Mutations in a nanobody against an HpcH/HpaI aldolase/citrate lyase domain-containing protein

The target is an HpcH/HpaI aldolase/citrate lyase domain-containing protein: MAELRPNLEKRKLNEGKIVSVAMGPITGDLIEIFSQLDFDAIWLEAEHGPVDFADIPDLTRACDVWGKTSIVRVNRVNTGDIYRTLDSGAMGICVPHVNTAAEARAVVDAAKFGPIGHRGMYTSRHGIGVKDYVKKANEETLISIIIEDVEAINNLSEILETDHIDAFFVAPRGPRSKYGSYWRD

The starting nanobody, numbered sequentially rather than by an antibody scheme: QVQLVESGGGSVQAGGSLRLSCAASGTTDSIFSMGWFRQAPGKEREGVAALLADLGVAYYADSVKGRFTVSLDNAKNTVYLQMNSLKPEDTALYYCAASESGIVMRLRPSNFAYWGQGTQVTVSA

The two are predicted to dock like this:
């Protein structure tokens, strides 16, 4: 009986530790080369990069071999994109352009199995041979969202109160921003 | 390099009100969010409310929504917690906390790097 791979990034975040993320690898070979460096997670770019569903199984296997947490940025709030990405072997997702609490809840609903969400079970690479996969996956799957659009400001309080989201990336704005405002019209 | 000092704690009867203050000093222009946590005897520290400083956006634990309000005075670098309709369950040591990170993990203590010493709030039946 196989044990579910723990999401070490999620556990480090829950402990208040600094988590380092490497960006840029687009092949399994590059992931293995990058994995010689001392970082925690690998960012797989499916919004602004070439990563597609066909790539995810191989890329996440390479992450798994080297004990790196795979995080895939999907390109929108979309139920199919979210659960297909997770079923293909991503240990976490990042969903951009979340503007309402309803959208934040839709991300959770797509990413988590019952009773938390409505993610369906057919095949999931990480679930093969794992007893109680549904319950265990709900504990280990890392959900993050990006709040980056001006429309989200009036909804931000309700977005931030959404359960089961591990991290909210809130774009900095105003004079405290080192890089100026990142908020988009 | 950020220091936080709470004040305003005390004793009050159920149904009463208190206003807590937290003054921030040091490198305060690096602060992204400030918040309030509380710890009752024998329990884990829990989040109460937080505010994203520059955005002016507040969020609350379900147990205090509608009763507590967090606000910020930017000129004084001071965050306030107005606590109304207090209940005996609100009795706790209240801590001010601050984060420099634009990554928000809700009201988890691990999201906050700077902490005050705490101020006691006691609500009698």
């Amino acid at each position: 009986m196989a044990e579910l791979r723990p999401n070490l990034e999620k556990r480090k975040l829950n402990e208040g530790k600094i988590v380092s993320v490497a960006m840029g690898p687009i092949t399994g070979d590059l992931i293995e080369i990058f994995s010689q460096l001392d970082f925690d997670a690998i960012w797989l770019e499916a919004e602004h990069g070439p990563v597609d569903f066909a790539d995810i199984p191989d890329l996440t296997r390479a992450c798994d071999v080297w004990g790196k947490t795979s995080i895939v940025r999907v390109n929108r709030v979309n139920t199919g994109d979210i659960y297909r990405t997770l079923d293909s072997g991503a240990m976490g997702i990042c969903v951009p352009h979340v503007n309402t609490a309803a959208e934040a809840r839709a991300v959770v609903d797509a990413a988590k199995f019952g009773p938390i969400g409505h993610r369906g079970m057919y095949t999931s690479r990480h679930g093969i041979g794992v007893k109680d996969y549904v319950k265990k996956a709900n504990e280990e799957t890392l959900i993050s969202i990006i709040i980056e659009d001006v429309e989200a400001i009036n909804n931000l309080s309700e977005i931030l109160e959404t359960d089961h989201i591990d991290a909210f990336f809130v774009a900095p704005r105003g004079p405290r921003s080192k890089y100026g405002s990142y908020w988009r019209d | 390099q950020v220091q936080l000092v709470e004040s305003g704690g005390g004793s009050v009867q159920a149904g009463g009100s208190l206003r807590l203050s937290c003054a921030a000093s040091g490198t305060t222009d690096s602060i992204f969010s400030m918040g309030w946590f509380r710890q009752a005897p024998g329990k884990e520290r829990e989040g109460v409310a937080a505010l994203l400083a520059d955005l002016g956006v507040a969020y609350y634990a379900d147990s205090v929504k509608g009763r507590f309000t967090v606000s910020l005075d930017n000129a004084k670098n001071t965050v306030y917690l107005q606590m109304n309709s207090l209940k005996p369950e609100d009795t706790a040591l209240y801590y001010c906390a601050a984060s420099e990170s634009g990554i928000v993990m809700r009201l988890r203590p691990s999201n906050f790097a700077y902490w005050g010493q705490g101020t006691q709030v006691t609500v009698s039946a």

Nothing here is measured, since every structure and every effect on binding is a model's prediction.

1. How should the R108L mutant rank against its parent, the starting nanobody? Below it in predicted binding, so the mutation is dropped. In the binder's CDR3, Arg108 hydrogen-bonds to target Asn14 and forms a salt bridge with target Asp166. Leucine can do neither and only grazes target Leu13. Binder Phe32 gains a contact with target Pro172, but that apparently cannot offset losing both polar links.

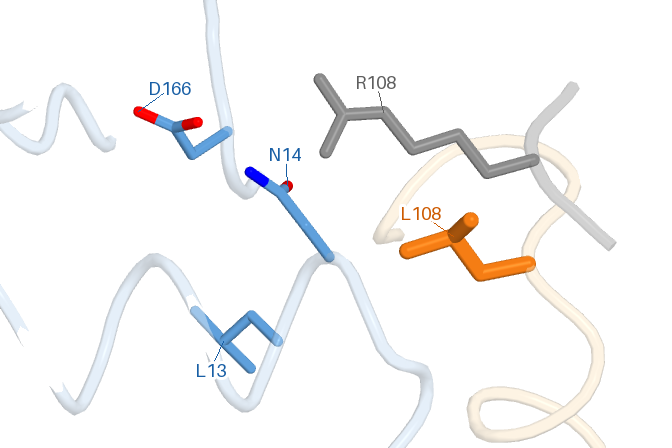
R108L is shown with the old side chain in gray, the new one in orange, and target Leu13, Asn14 and Asp166 in blue. In every panel, a dashed line is a polar contact in that particular model; only those that persist from model to model count as bonds in the text.

2. After R106N, does the nanobody bind more or less avidly? Less avidly, the model suggests, and the parent stays. Arg106 in CDR3 lies against target Glu161 and Phe168, hydrogen-bonds to the backbone of Thr162 and pairs with the charge of Asp163. Asparagine merely brushes target Leu160, Thr162, Ile165 and Phe168. The site probably needs more reach and a positive charge.

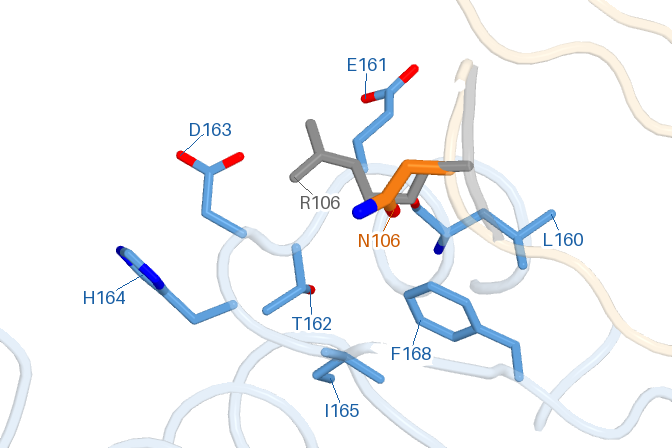
R106N is shown near target Glu161, Thr162, Asp163 and Phe168.

3. If we swap in Y59W, does the binder hold the target any differently? Not really; predicted binding is about the same, and tyrosine is retained. Either ring at this CDR2 position rests against target Leu160 and Glu161, so the larger tryptophan finds no new partner.

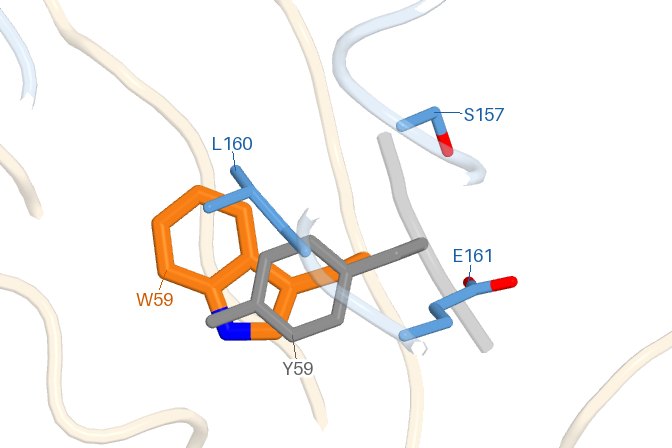
Y59W is shown beside target Ser157, Leu160 and Glu161.

4. How does the mutant with D54G, Y59F and I103L bind compared with the parent? Far more weakly, by prediction, and none of the three is kept. In the parent, CDR2 Asp54 forms a salt bridge with target Arg176, Tyr59 meets target Leu160 and Glu161, and CDR3 Ile103 sits on target Phe169. The mutant cannot be placed reliably, so its contacts are unknown. Removing a charge or reshaping a hydrophobic contact could hurt, but no single mutation can be blamed.

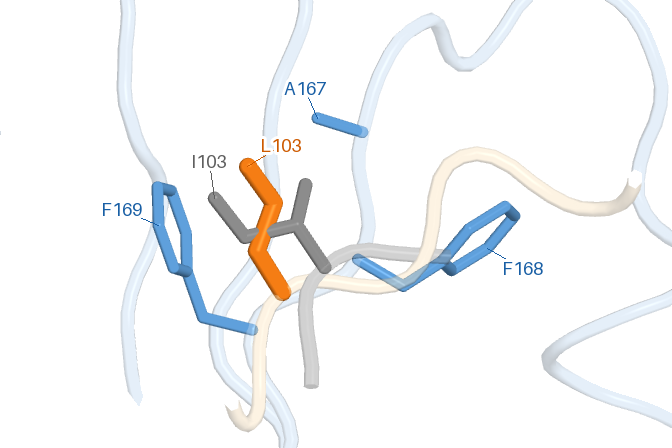
I103L is shown with target Ala167, Phe168 and Phe169.

5. Where should the mutant with I31W, Y59F and V104A rank against the parent? Far below it in computed binding, so it is set aside. The parent's Ile31, in CDR1, makes a backbone hydrogen bond to target Arg176. Its Val104, in CDR3, nestles against target Leu160 and Phe168 and pairs backbone to backbone with Phe168, part of a strand. Alanine would fill less of that space, but the bulky tryptophan or the loss of the binder's Tyr59 hydroxyl may also matter. No dependable bound structure emerges to tell them apart.

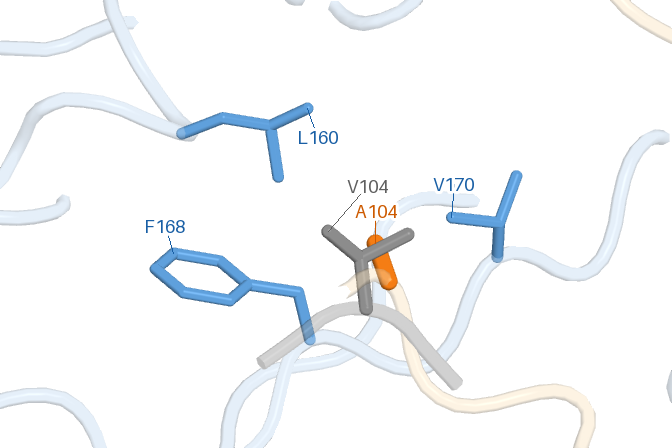
V104A is shown with target Leu160, Phe168 and Val170.

6. With T28S, L52M and V104G, is binding more or less avid? Much less avid, according to the model, and the parent stands. Binder Thr28 in CDR1 normally makes a backbone hydrogen bond to target Arg176, while Leu52 in CDR2 covers target Leu156 and Leu160. The mutant's position on the target is uncertain. Glycine at 104 removes a hydrophobic side chain and could loosen the strand pairing. Both mutants that shrink this valine fare badly, which is suggestive, though neither isolates it.

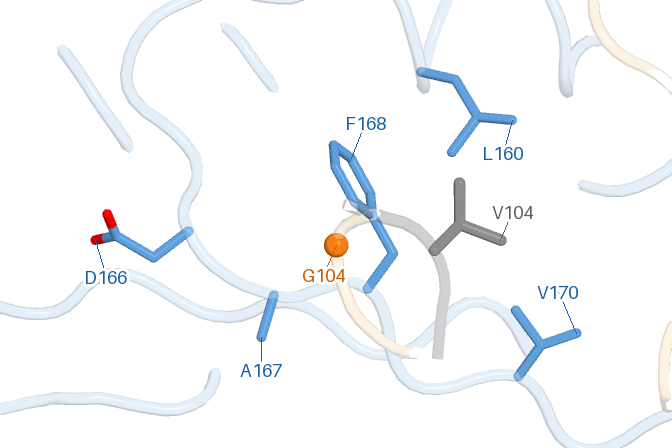
V104G is shown among target Leu160, Ala167, Phe168 and Val170.

7. Does I31D alone alter the binder's hold? Yes, the predicted hold is far weaker, so isoleucine stays. The parent's hydrogen bond from Ile31 to target Arg176 uses the backbone, which aspartate also has, and the mutant yields no trustworthy complex. The contacts therefore do not explain the loss. A charge here might disturb the shape of CDR1.

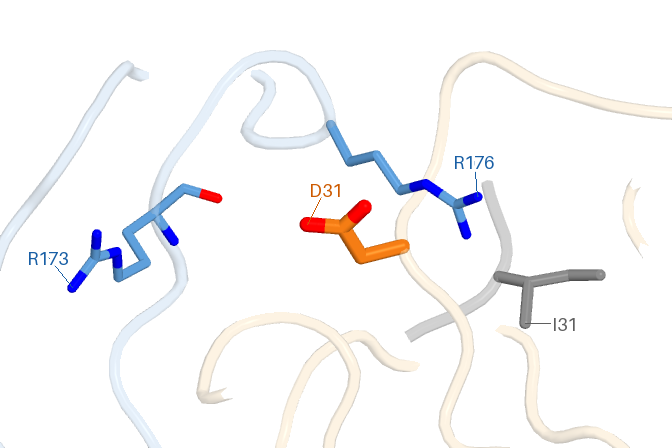
I31D is laid onto the parent's pose, with target Arg173 and Arg176.

8. How does a mutant combining I31D, D54I and G102I compare with the parent? It is expected to bind far more weakly and is discarded. D54I removes the charge that pairs with target Arg176, and G102I adds a branched side chain where the CDR3 backbone bonds to that of target Val170. The model cannot settle on a bound arrangement. Since I31D is very damaging alone, this mutant says little about the other two mutations.

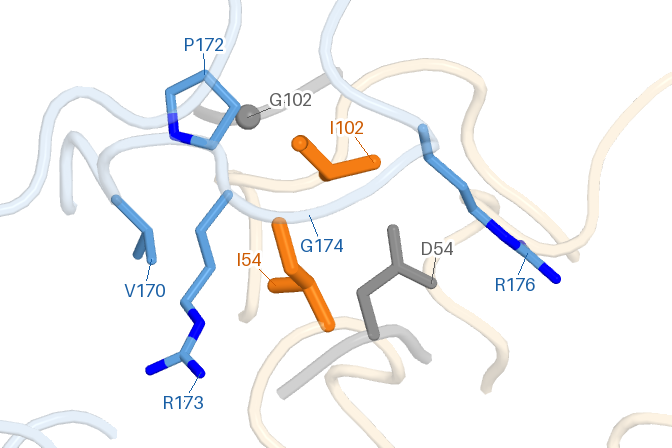
D54I and G102I are laid onto the parent's pose, near target Val170, Pro172, Arg173 and Arg176.

9. How should M105E rank against the parent? Far below it in predicted binding, and methionine remains. Met105 in CDR3 lies against target Leu13 and Ala167, both nonpolar. There is no reliable picture of the mutant complex, but glutamate would probably have to shed water at this patch with little to compensate its charge.

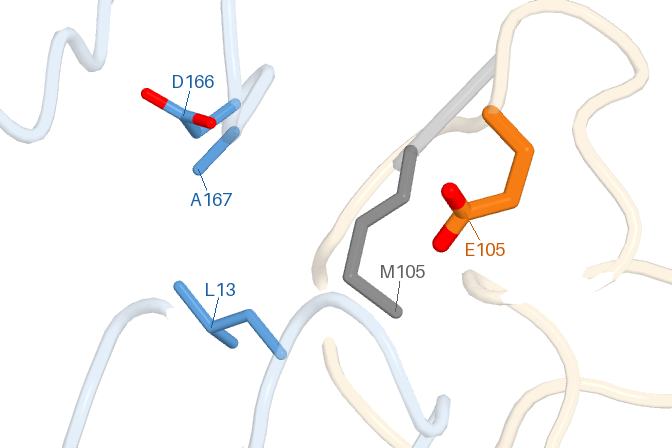
M105E is shown with target Leu13, Asp166 and Ala167.

10. After L55T, does the nanobody bind more or less avidly? Apparently neither; computed binding looks unchanged, and the mutation is not adopted. Leu55 in CDR2 touches target Arg173 and Trp183, whereas threonine keeps only Arg173. Binder Asp54 and Arg106 gain hydrogen bonds to the target backbone at Arg173 and Glu161 respectively, while binder Arg108 loses its salt bridge to target Asp166. These shifts may roughly cancel.

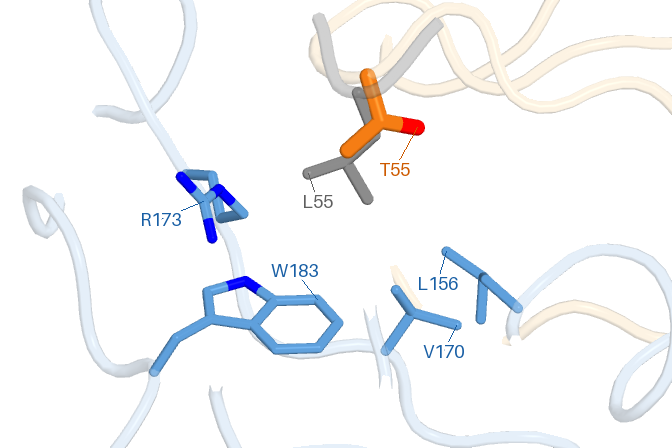
L55T is shown with target Leu156, Val170, Arg173 and Trp183.

11. If we swap in S110N, does the binder hold on any differently? Not really; the modelled hold is much as before, so serine stays. Both residues at this CDR3 position lie against target Gly16, and asparagine adds a hydrogen bond to the backbone of target Leu13. That gain may be offset elsewhere, as binder Val104 loses its packing against target Phe168 and binder Arg108 its salt bridge with target Asp166.

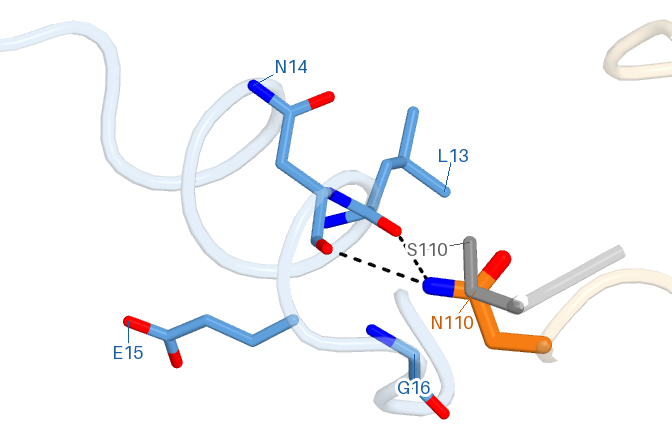
S110N is shown beside target Leu13, Asn14, Glu15 and Gly16.

12. How does the mutant with D54E, G102D and R106K bind compared with the parent? More tightly, by prediction, and it becomes the new parent. Lys106 preserves arginine's contacts, including the salt bridge with target Asp163, and adds a hydrogen bond to the backbone of target Leu160. Asp102 keeps glycine's backbone pairing with target Val170. However, Glu54 gives up target Arg176 and finds no lasting partner, and binder Val104 loses its packing against target Leu160 and Phe168. Lysine fits the idea that position 106 needs a long, positive side chain, but the gain belongs to the three mutations together.

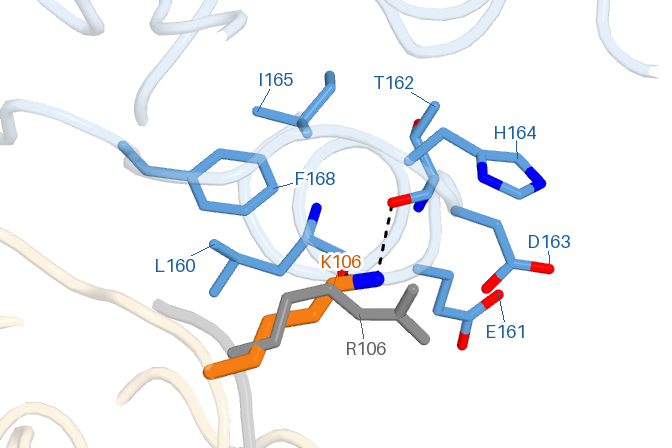
R106K is shown near target Leu160, Glu161, Thr162, Asp163 and Phe168.

13. Where should L107G rank against this new parent? Above it in predicted binding, so the mutation is carried forward. Neither leucine nor glycine at this CDR3 position touches the target consistently, so direct contacts do not explain the gain. Binder Val104 does regain its packing against target Phe168, and glycine's flexibility may let the loop settle more comfortably.

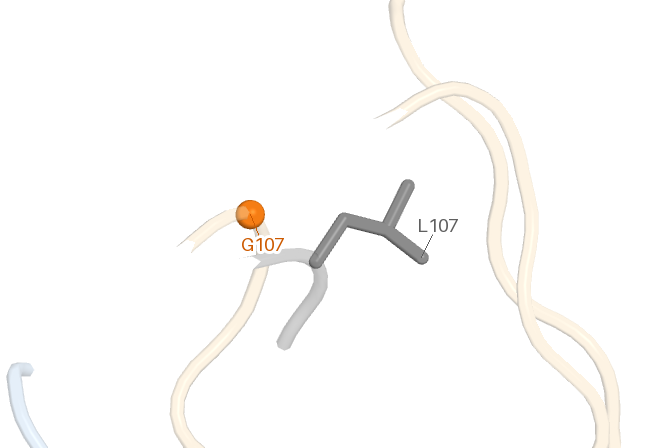
L107G is shown with no target residue close enough to be drawn.

14. After L55F, is binding more or less avid? More avid, the model suggests, and this mutant becomes the parent. Going into this mutation, Leu55 no longer rests on target Arg173 and Trp183 and only skims Leu156 and Val170. Phenylalanine sits against target Ile153, Leu156 and Val170, and binder Leu52 now reaches Val170 too. The larger ring probably fills a hydrophobic space between the target's helix and strand.

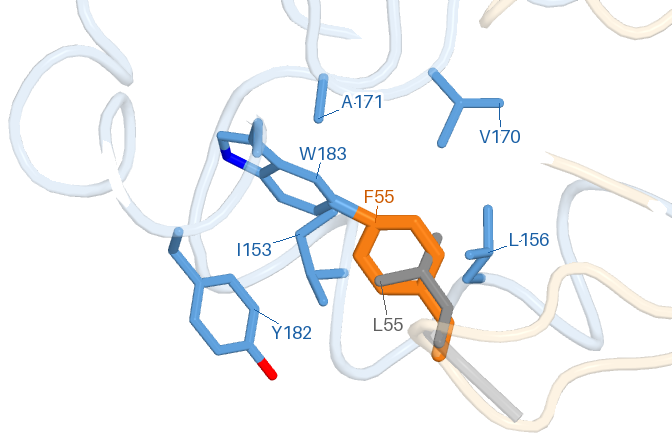
L55F is shown with target Ile153, Leu156, Val170 and Trp183.

15. Do S30L, S33E and D102N together change the binder's hold? Not appreciably, by prediction, so the parent is retained. In CDR1, neither serine has a steady target contact; Leu30 just grazes target Arg176, and Glu33 still has no partner. Asn102 keeps the backbone pairing with target Val170, adds another hydrogen bond to that backbone and touches target Pro172. Binder Phe32 also meets Pro172, and binder Glu54 engages target Arg173. The added contacts bring no clear benefit, for reasons the structure does not reveal.

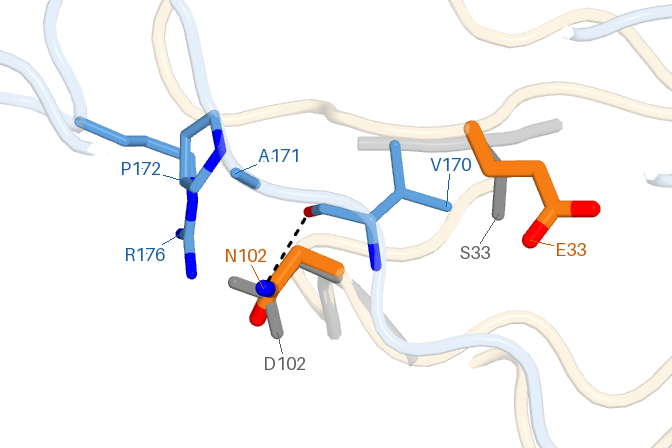
D102N and S33E are shown with target Val170, Ala171, Pro172 and Arg176.

The best design carries D54E, L55F, G102D, R106K and L107G, and is predicted to bind far better than the start, with a confidently modelled interface: QVQLVESGGGSVQAGGSLRLSCAASGTTDSIFSMGWFRQAPGKEREGVAALLAEFGVAYYADSVKGRFTVSLDNAKNTVYLQMNSLKPEDTALYYCAASESDIVMKGRPSNFAYWGQGTQVTVSA

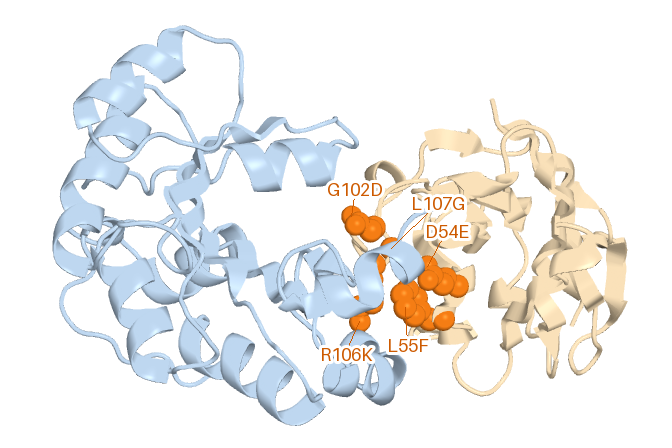
The final complex is shown with the target in pale blue, the binder in pale orange and the side chains that differ from the start as orange spheres.

What does this target want from a binder? The predictions favor a CDR3 that runs along the target strand from Ala167 to Val170, with the backbones of binder positions 102 and 104 bonded to target Val170 and Phe168. Glycine, aspartate and asparagine all preserve the pairing at 102. Nonpolar side chains line this stretch, with binder Ile103 on target Phe169, Val104 on target Phe168, and Met105 on target Leu13 and Ala167. Beside it, the predictions favor a large hydrophobic ring at binder position 55, which joins binder Phe32, Leu52 and Val57 in covering target Ile153, Leu156, Leu160 and Val170.

At the polar edge, they favor a long, positive side chain at binder position 106 to reach the target backbone at Leu160 and Thr162, a glycine at 107, and arginine at 108 facing target Asn14 and Asp166. They argue against acidic residues at binder positions 31 and 105, a short neutral residue at 106, leucine at 108 and, less certainly, a smaller residue at 104. Enlarging the ring at 59 or placing asparagine at 110 offers no predicted gain.